A methionine near the start of a helix is the landmark of this site on the acyl carrier protein from Sphingobium, with acidic residues beside it and a hydrophobic patch a little farther off. The binder is a 70-residue, four-helix miniprotein. All the structures and binding changes here come from computation, and none has been observed in an experiment.

Target sequence: MARGGDIGMADVAALFADVFGIPAETVESATSADDVGTWDSMGHLVLIQTIEERFRITLEMNEMFEIVDAGSALTVLQRHGASGHA

Starting binder: SPMEDLVDALASGDFEDFERSLLRMGARRGPFAVRVAERRIRELRELLESGELDAVLENAREILREARAR

Here is the predicted structure of the unmutated complex.
């Protein structure tokens, strides 16, 4: 398989739209729970699970706490080298 | 923050209250969220029983502080 693109903010934005019900185009690196009313503690855990399933990775417990905005979510995804392909 | 709230709840020391609360939050979102809550509760209970939970929570607070200090 030829390599597709690297994981980028568009992949994170689609993820946030699915999990939090916000328009993907509103997502920026700094988008955090302060900006997103559906991003409570349970919403965060759903986000983590969706990341693991969609990108086929297993996040360490510490990485769950590292994700505080869309930018840090992207950083964690890129650290695992995860492809945005299903 | 959502994860600070979660860490604070776990640090309160009553794991059964945390478990009940998280399952209630999951139920309000639906079956997928309940399964997520159940998985995380199992993982956290294992950390509690192995004596590792406090260290995980202390590290979590540090990570959260660093992540928000940008």
């Amino acid at each position: 398989m030829a390599r597709g693109g690297d994981i980028g903010m568009a992949d994170v934005a689609a993820l946030f739209a699915d999990v939090f019900g916000i328009p993907a185009e509103t997502v920026e690196s700094a988008t955090s729970a302060d900006d997103v009313g559906t991003w409570d503690s349970m919403g965060h855990l759903v986000l983590i699970q969706t990341i693991e399933e969609r990108f086929r990775i297993t996040l360490e417990m510490n990485e769950m706490f590292e994700i505080v905005d869309a930018g840090s979510a992207l950083t964690v995804l890129q650290r695992h080298g995860a492809s945005g392909h299903a | 923050s959502p994860m600070e709230d979660l860490v604070d709840a776990l640090a309160s020391g009553d794991f059964e209250d945390f478990e009940r609360s998280l399952l209630r939050m999951g139920a309000r979102r639906g079956p997928f969220a309940v399964r997520v809550a159940e998985r995380r509760i199992r993982e956290l209970r294992e950390l509690l029983e192995s004596g590792e939970l406090d260290a995980v929570l202390e590290n979590a607070r540090e990570i959260l502080r660093e992540a928000r200090a940008r």

That methionine is the target's Met42, and binder helices 2 and 3 close around it. Helices 1 and 4 meet at the target's Phe65. Each step alters the parent, meaning the best design so far, and the residues being changed are always the binder's.

The first step changes Phe32 to Arg and Ala60 to Val. Phe32, in helix 3, lies against target Val46, Gln49 and Glu53, while Ala60, in helix 4, touches target Phe65. In this variant, predicted binding is weaker than in the parent. Arg32 gains a hydrogen bond to target Thr50 and a salt bridge to Glu53, but gives up the ring's packing. Val60 still touches Phe65, yet binder Ile63 and Ala67 lose contacts, so either change could be responsible.

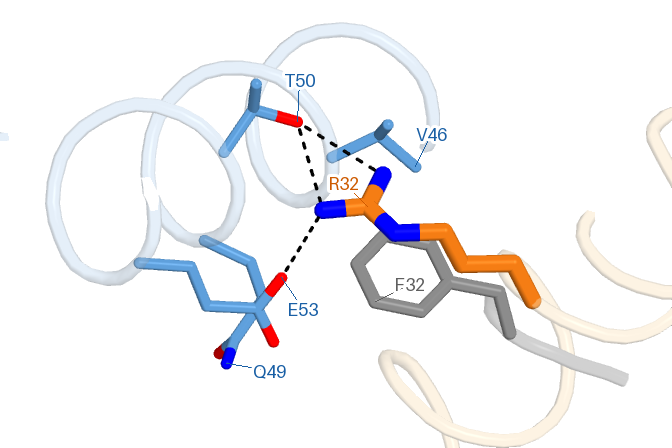
Phe32 to Arg beside target Val46, Gln49, Thr50 and Glu53, with the old side chain gray, the new one orange and target residues blue. Each close-up shows one of several predicted models, with close polar atoms joined by dashes; the description keeps to bonds found in a majority of the models.

Next come Met25 to Tyr and Arg70 to Lys. Met25, in helix 2, rests on target Met42, and the terminal Arg70 has no lasting contact. The computed verdict is strongly detrimental. Tyr25 still packs on Met42 and Lys70 stays clear, so the contacts don't explain the drop.

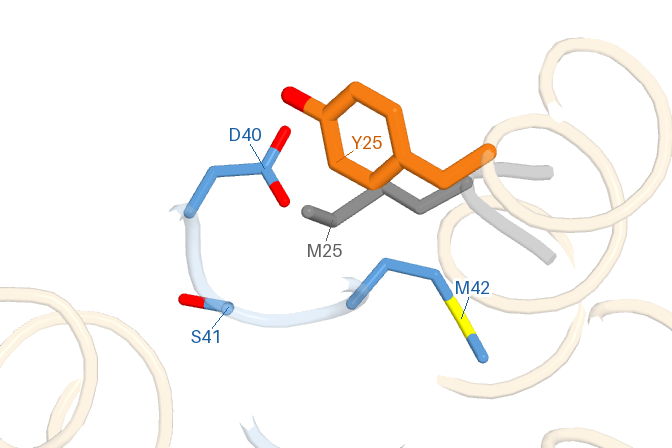
Met25 to Tyr near target Asp40, Ser41 and Met42.

Met25 to Gln revisits that spot beside target Met42, together with Val7 to Leu, where helix 1 touches target Phe65. With both in place, the binder is predicted to hold about as before, and the parent stays. Each new side chain keeps its partner, though binder Leu64 leaves Phe65. Glutamine's methionine-like size may make it an acceptable stand-in.

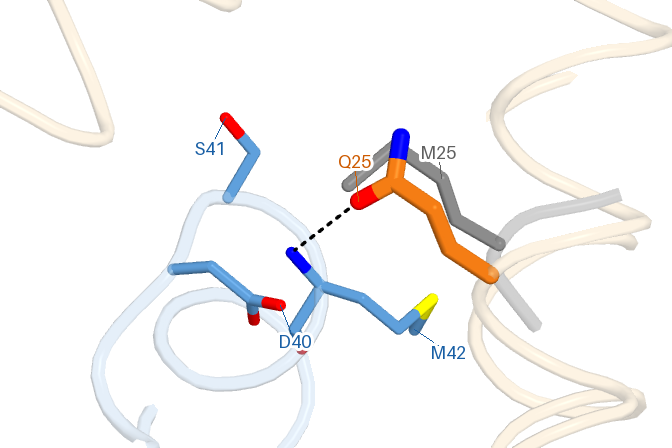
Met25 to Gln near target Asp40, Ser41 and Met42.

Now Gly26 goes to Ile and Ile63 to Gln. Gly26, in helix 2, grazes target Met42, while Ile63, in helix 4, covers target Asn62, Phe65 and Glu66. Should the binder carry both, its expected affinity falls sharply. The pose shifts, Ile26 meets target Gln49, and Gln63 only brushes target Glu66 and Arg79. Binder Arg29 loses its hold on target Thr38, Asp40 and Met42 and bonds to Thr50 instead. Bulk at the glycine may be pushing the binder out of register.

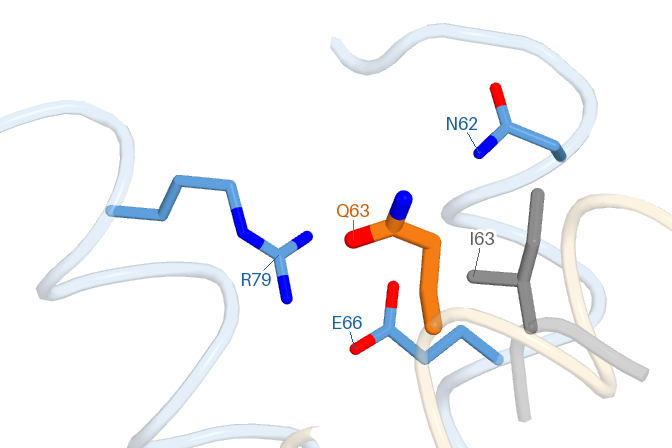
Ile63 to Gln near target Asn62, Glu66 and Arg79, with the old binder laid onto the new pose.

Ala37 to Gly and Leu47 to Tyr both fall in helix 3, where Ala37 sits against target Met42 and Leu47 skims target Met61. Applied to the parent, they disfavor binding in the model. Tyr47 packs on Met61, but Gly37 hardly reaches Met42. Losing the methyl group plausibly leaves a gap, and glycine also tends to loosen helices.

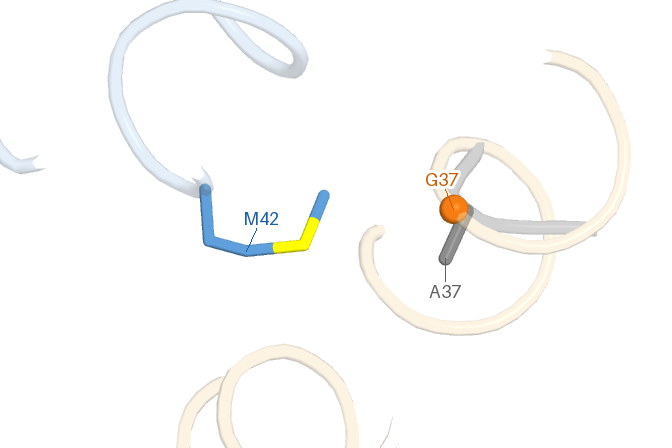
Ala37 to Gly beside target Met42.

Phe32 to Tyr alters the ring on target Val46, Gln49 and Glu53. It comes with Arg39 to Gln, replacing a helix 3 residue that hydrogen-bonds to target Gln49 and forms a salt bridge with Glu52. Modelled binding is about as strong as in the parent, which is kept. Tyr32 preserves the packing and adds a hydrogen bond to Glu53, while Gln39 has no stable contact. Either both changes matter little or they cancel.

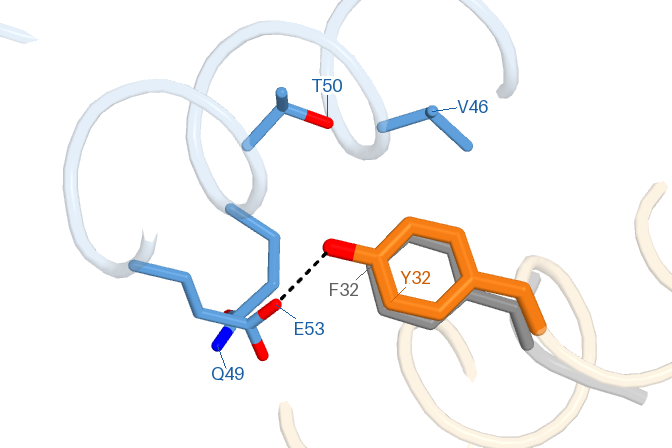
Phe32 to Tyr beside target Val46, Gln49, Thr50 and Glu53.

The same Phe32 to Tyr is then paired with Leu64 to Tyr, at a helix 4 position touching target Phe65. The predicted effect is detrimental. Tyr32 behaves as before, which points to Tyr64, now out of contact. Losing that contact cost nothing evident in the Leu7 variant, though, so the larger ring may also fit poorly within the binder.

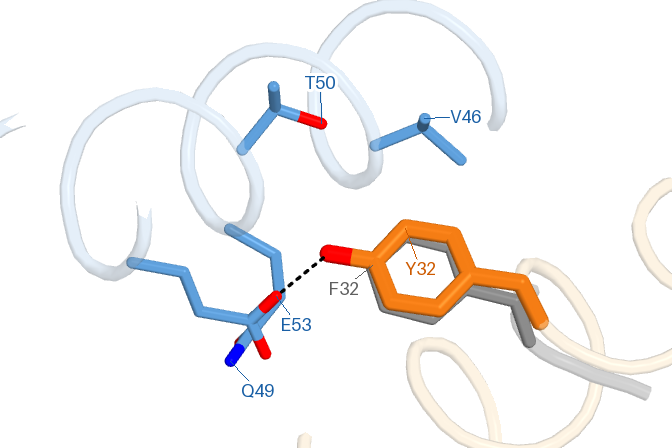
Phe32 to Tyr, from the variant with Tyr64, near target Val46, Gln49, Thr50 and Glu53.

Ile63 to Val and Ala67 to Gly trim helix 4, where Ile63 spans target Asn62, Phe65 and Glu66 and Ala67 meets target Val68. Once they are made, the binder is expected to bind more loosely. Val63 no longer reaches Asn62, and Gly67 only grazes Val68. Each removes a carbon, probably thinning the packing along this edge.

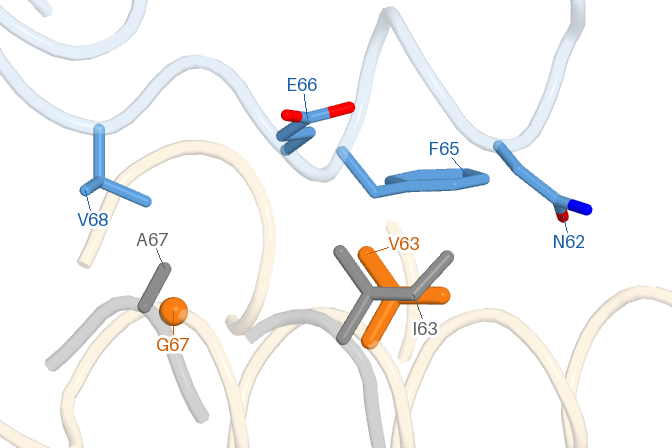
Ile63 to Val and Ala67 to Gly facing target Asn62, Phe65, Glu66 and Val68.

Back in helix 3, Phe32 to Leu replaces the ring on target Val46, Gln49 and Glu53, and Ala37 to Asp replaces the methyl on target Met42. With this pair, predicted affinity drops steeply. No reliable pose emerges, so there are no contacts to read. A charge pressed against methionine would be costly, but Leu32 may contribute too.

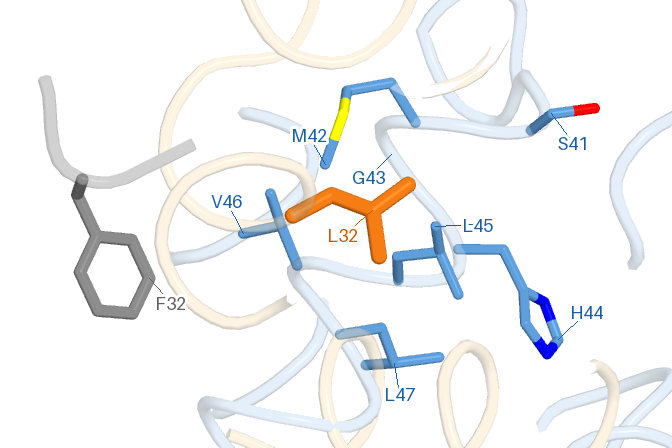
Phe32 to Leu near target Met42, Leu45 and Val46, with the variant laid onto the earlier design's pose.

In helix 2, Arg24 goes to Glu and Met25 to Arg. Arg24 has no regular partner, while Met25 leans on target Met42. The pair is computed to disfavor binding. Glu24 stays out of contact, and Arg25 keeps Met42 and adds a salt bridge to target Asp40, but binder Ala33 comes off Met42. The exposed salt bridge may not repay the disturbed packing.

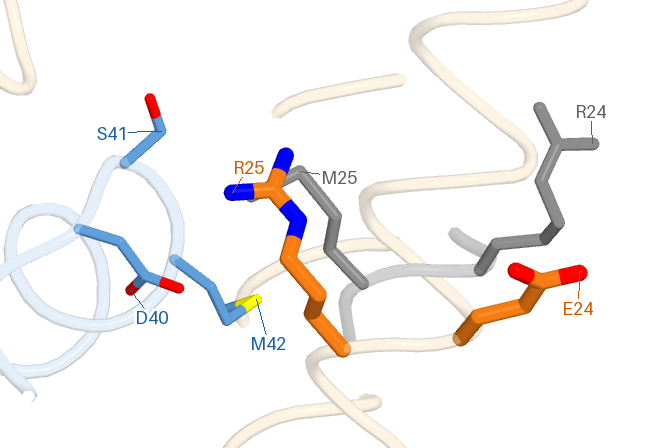
Met25 to Arg and Arg24 to Glu near target Asp40, Ser41 and Met42.

Phe32 to His and Ile63 to Met act at opposite ends of the interface, one on target Val46, Gln49 and Glu53, the other on target Asn62, Phe65 and Glu66. In this variant, predicted binding is far weaker than in the parent. His32 only skims the surface, and Met63 loses Glu66. Binder Ala33, Arg40 and Ala67 also shed contacts, though Pro2 and Val36 gain some. The smaller, more polar ring seems a poor substitute, but the blame can't be divided.

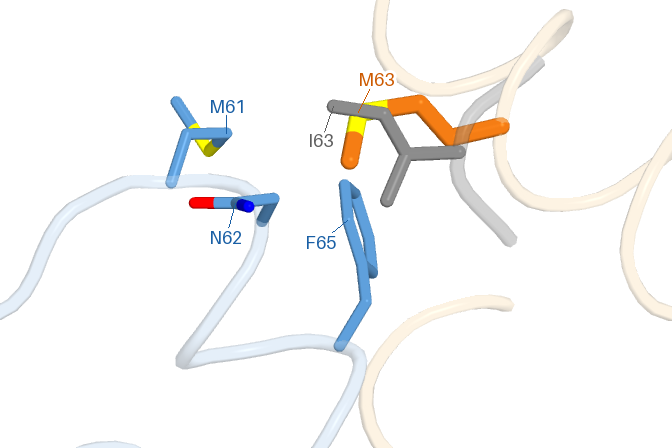
Ile63 to Met near target Met61, Asn62 and Phe65, with the old binder laid onto the new pose.

Ala37 to Leu and Leu44 to Lys change the helix 3 residues resting on target Met42 and Met61, respectively. The modelled verdict is heavily detrimental. The complex has no dependable pose. Leucine may be too large for the alanine's space, and lysine puts a charge on a greasy contact.

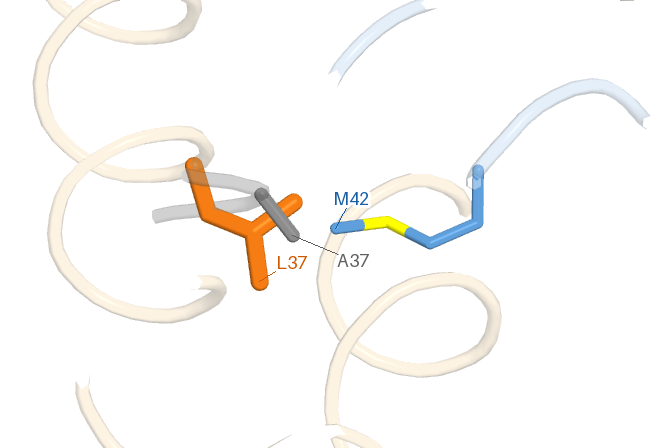
Ala37 to Leu beside target Met42.

Arg29 to His is combined with Phe32 to Leu. Arg29, in helix 2, bonds to the backbone of target Thr38, pairs with Asp40 and lies along Met42, and Phe32 covers target Val46, Gln49 and Glu53. With both changed, the binder is predicted to bind much more loosely. His29 keeps Met42 and hydrogen-bonds to Asp40, but the salt bridge and backbone bond are gone. Leu32 makes no lasting contact. Both replacements look too short for the job.

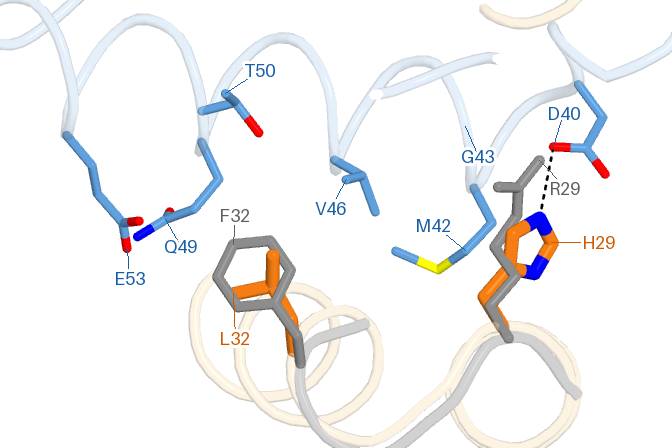
Arg29 to His and Phe32 to Leu near target Asp40, Met42, Val46, Gln49 and Glu53.

Then come Leu6 to Phe and Arg40 to Tyr. Leu6, in helix 1, touches target Ser41. Arg40, in helix 3, lies across target Leu45 and Met64 and forms a salt bridge with Glu52. Should the binder carry these, its expected affinity rises, and this variant becomes the parent. Phe6 reaches target Leu45, Met64 and Phe65, while Tyr40 keeps Leu45 and Met64 without the salt bridge. Together the rings probably bury this hydrophobic patch more fully, though neither is tested alone.

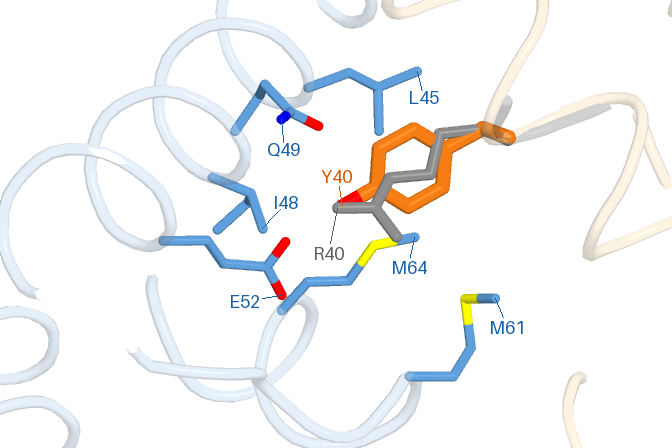
Arg40 to Tyr among target Leu45, Ile48, Gln49, Glu52, Met61 and Met64.

On the new parent, Ala37 to Ser alters the contact with target Met42, and Tyr40 to Leu the one with target Leu45 and Met64. The changes strongly disfavor predicted binding. Ser37 scarcely touches Met42, and Leu40 trades Met64 for Met61. Binder Leu22 also leaves target Leu45, and Arg29 loses its backbone bond. A hydroxyl beside methionine and a smaller cover for the patch could each hurt.

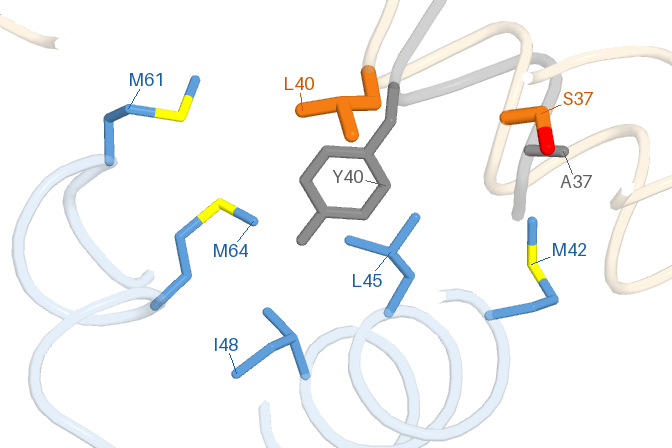
Tyr40 to Leu and Ala37 to Ser near target Met42, Leu45, Met61 and Met64.

Ile63 to Arg replaces the side chain on target Asn62, Phe65 and Glu66, alongside Arg70 to Trp at the free terminus. Computed binding is weaker than in the parent. Trp70 finds no partner, Arg63 merely brushes the isoleucine's old neighbors, and binder Phe6 slips off target Met64 and Phe65. A compact, branched side chain seems to suit this spot better, even with a glutamate nearby.

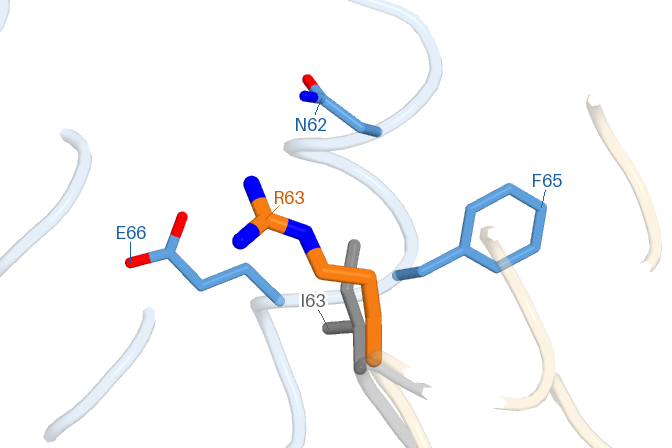
Ile63 to Arg beside target Asn62, Phe65 and Glu66.

Gly26 to Leu adds a side chain where the binder grazes target Met42, and Ile63 to Phe puts a ring by target Asn62, Phe65 and Glu66. The prediction is strongly detrimental. No trustworthy pose is found. Crowding at position 26 would fit the earlier isoleucine result, but both variants also change Ile63, so the cause stays open.

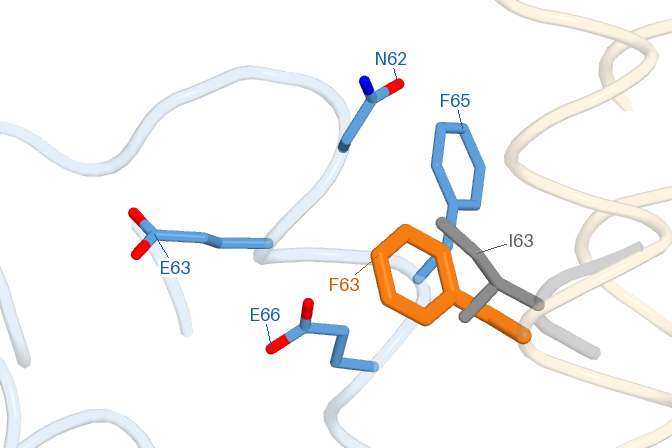
Ile63 to Phe near target Asn62, Glu63, Phe65 and Glu66, with the variant laid onto the earlier design's pose.

Val56 to Phe and Glu62 to Arg both lie in helix 4. Val56 just reaches target Met61, and Glu62 has no consistent contact. With them in place, the binder is predicted to bind more tightly, and this becomes the parent. Phe56 packs against target Met61, Asn62 and Phe65, while binder Met3 gains target Met64 and binder Glu43 gains Met61. The ring likely fills unused space. Arg62 makes no direct contact, though its charge could help near an acidic target.

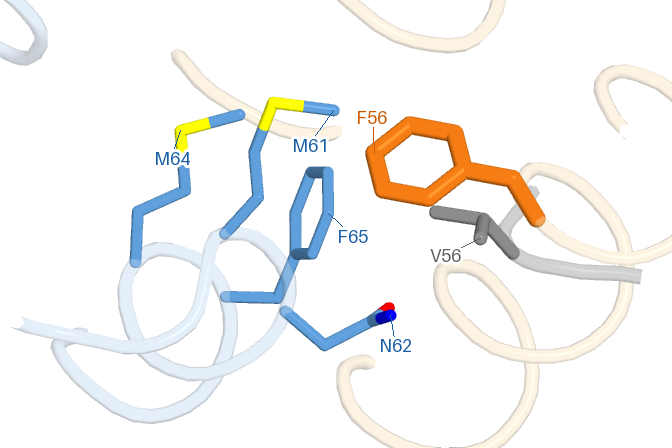
Val56 to Phe among target Met61, Asn62, Met64 and Phe65.

Pro2 to Lys changes the start of helix 1, which nestles against target Ala33, Trp39 and Asp40. With it comes Phe56 to Glu, at the ring on target Met61, Asn62 and Phe65. Should the binder carry both, its modelled affinity falls a long way. Lys2 keeps only Ala33, Glu56 hardly touches Met61, and binder Met3, Phe6 and Tyr40 lose contacts with target Met64 or Met61. Putting charges in place of snug nonpolar groups probably loosens both spots.

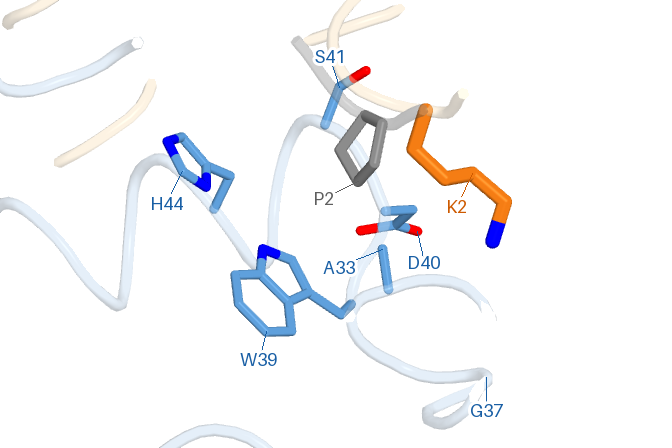
Pro2 to Lys near target Ala33, Trp39, Asp40, Ser41 and His44.

The best design overall carries Leu6 to Phe, Arg40 to Tyr, Val56 to Phe and Glu62 to Arg. It is predicted to bind far better than the starting binder, with a confidently modelled interface.

Final binder: SPMEDFVDALASGDFEDFERSLLRMGARRGPFAVRVAERYIRELRELLESGELDAFLENARRILREARAR

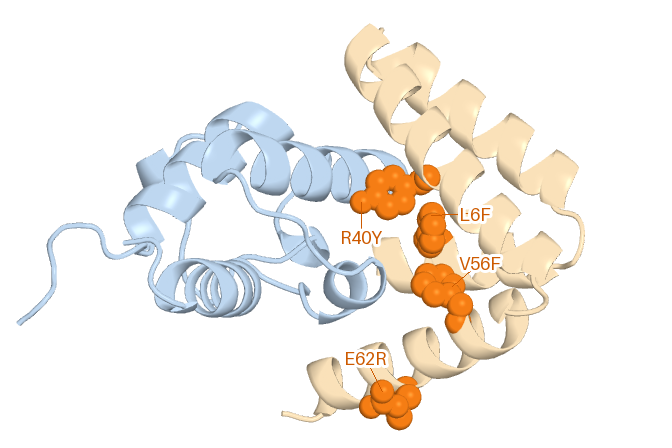
The final complex, with the target pale blue, the binder pale orange and side chains that differ from the start as orange spheres.

For this target, the predictions favor aromatic side chains at binder positions 6, 40 and 56, covering the patch of target Leu45, Met61, Met64 and Phe65. Nonpolar Leu44, Ile63, Leu64 and Ala67 line that side of the binder, and Pro2 sits against target Trp39. Around target Met42, they favor keeping the close fit: glycine at binder position 26, alanine at 37, methionine or glutamine at 25, and arginine at 29 reaching target Thr38 and Asp40. Binder position 32 does best with phenylalanine or tyrosine.

They disfavor added bulk next to Met42, glycine in place of a contacting alanine, and charged residues on the hydrophobic patch. New salt bridges bring no predicted gain where packing is lost. Since every step makes paired changes, treat these single-position preferences as inferences.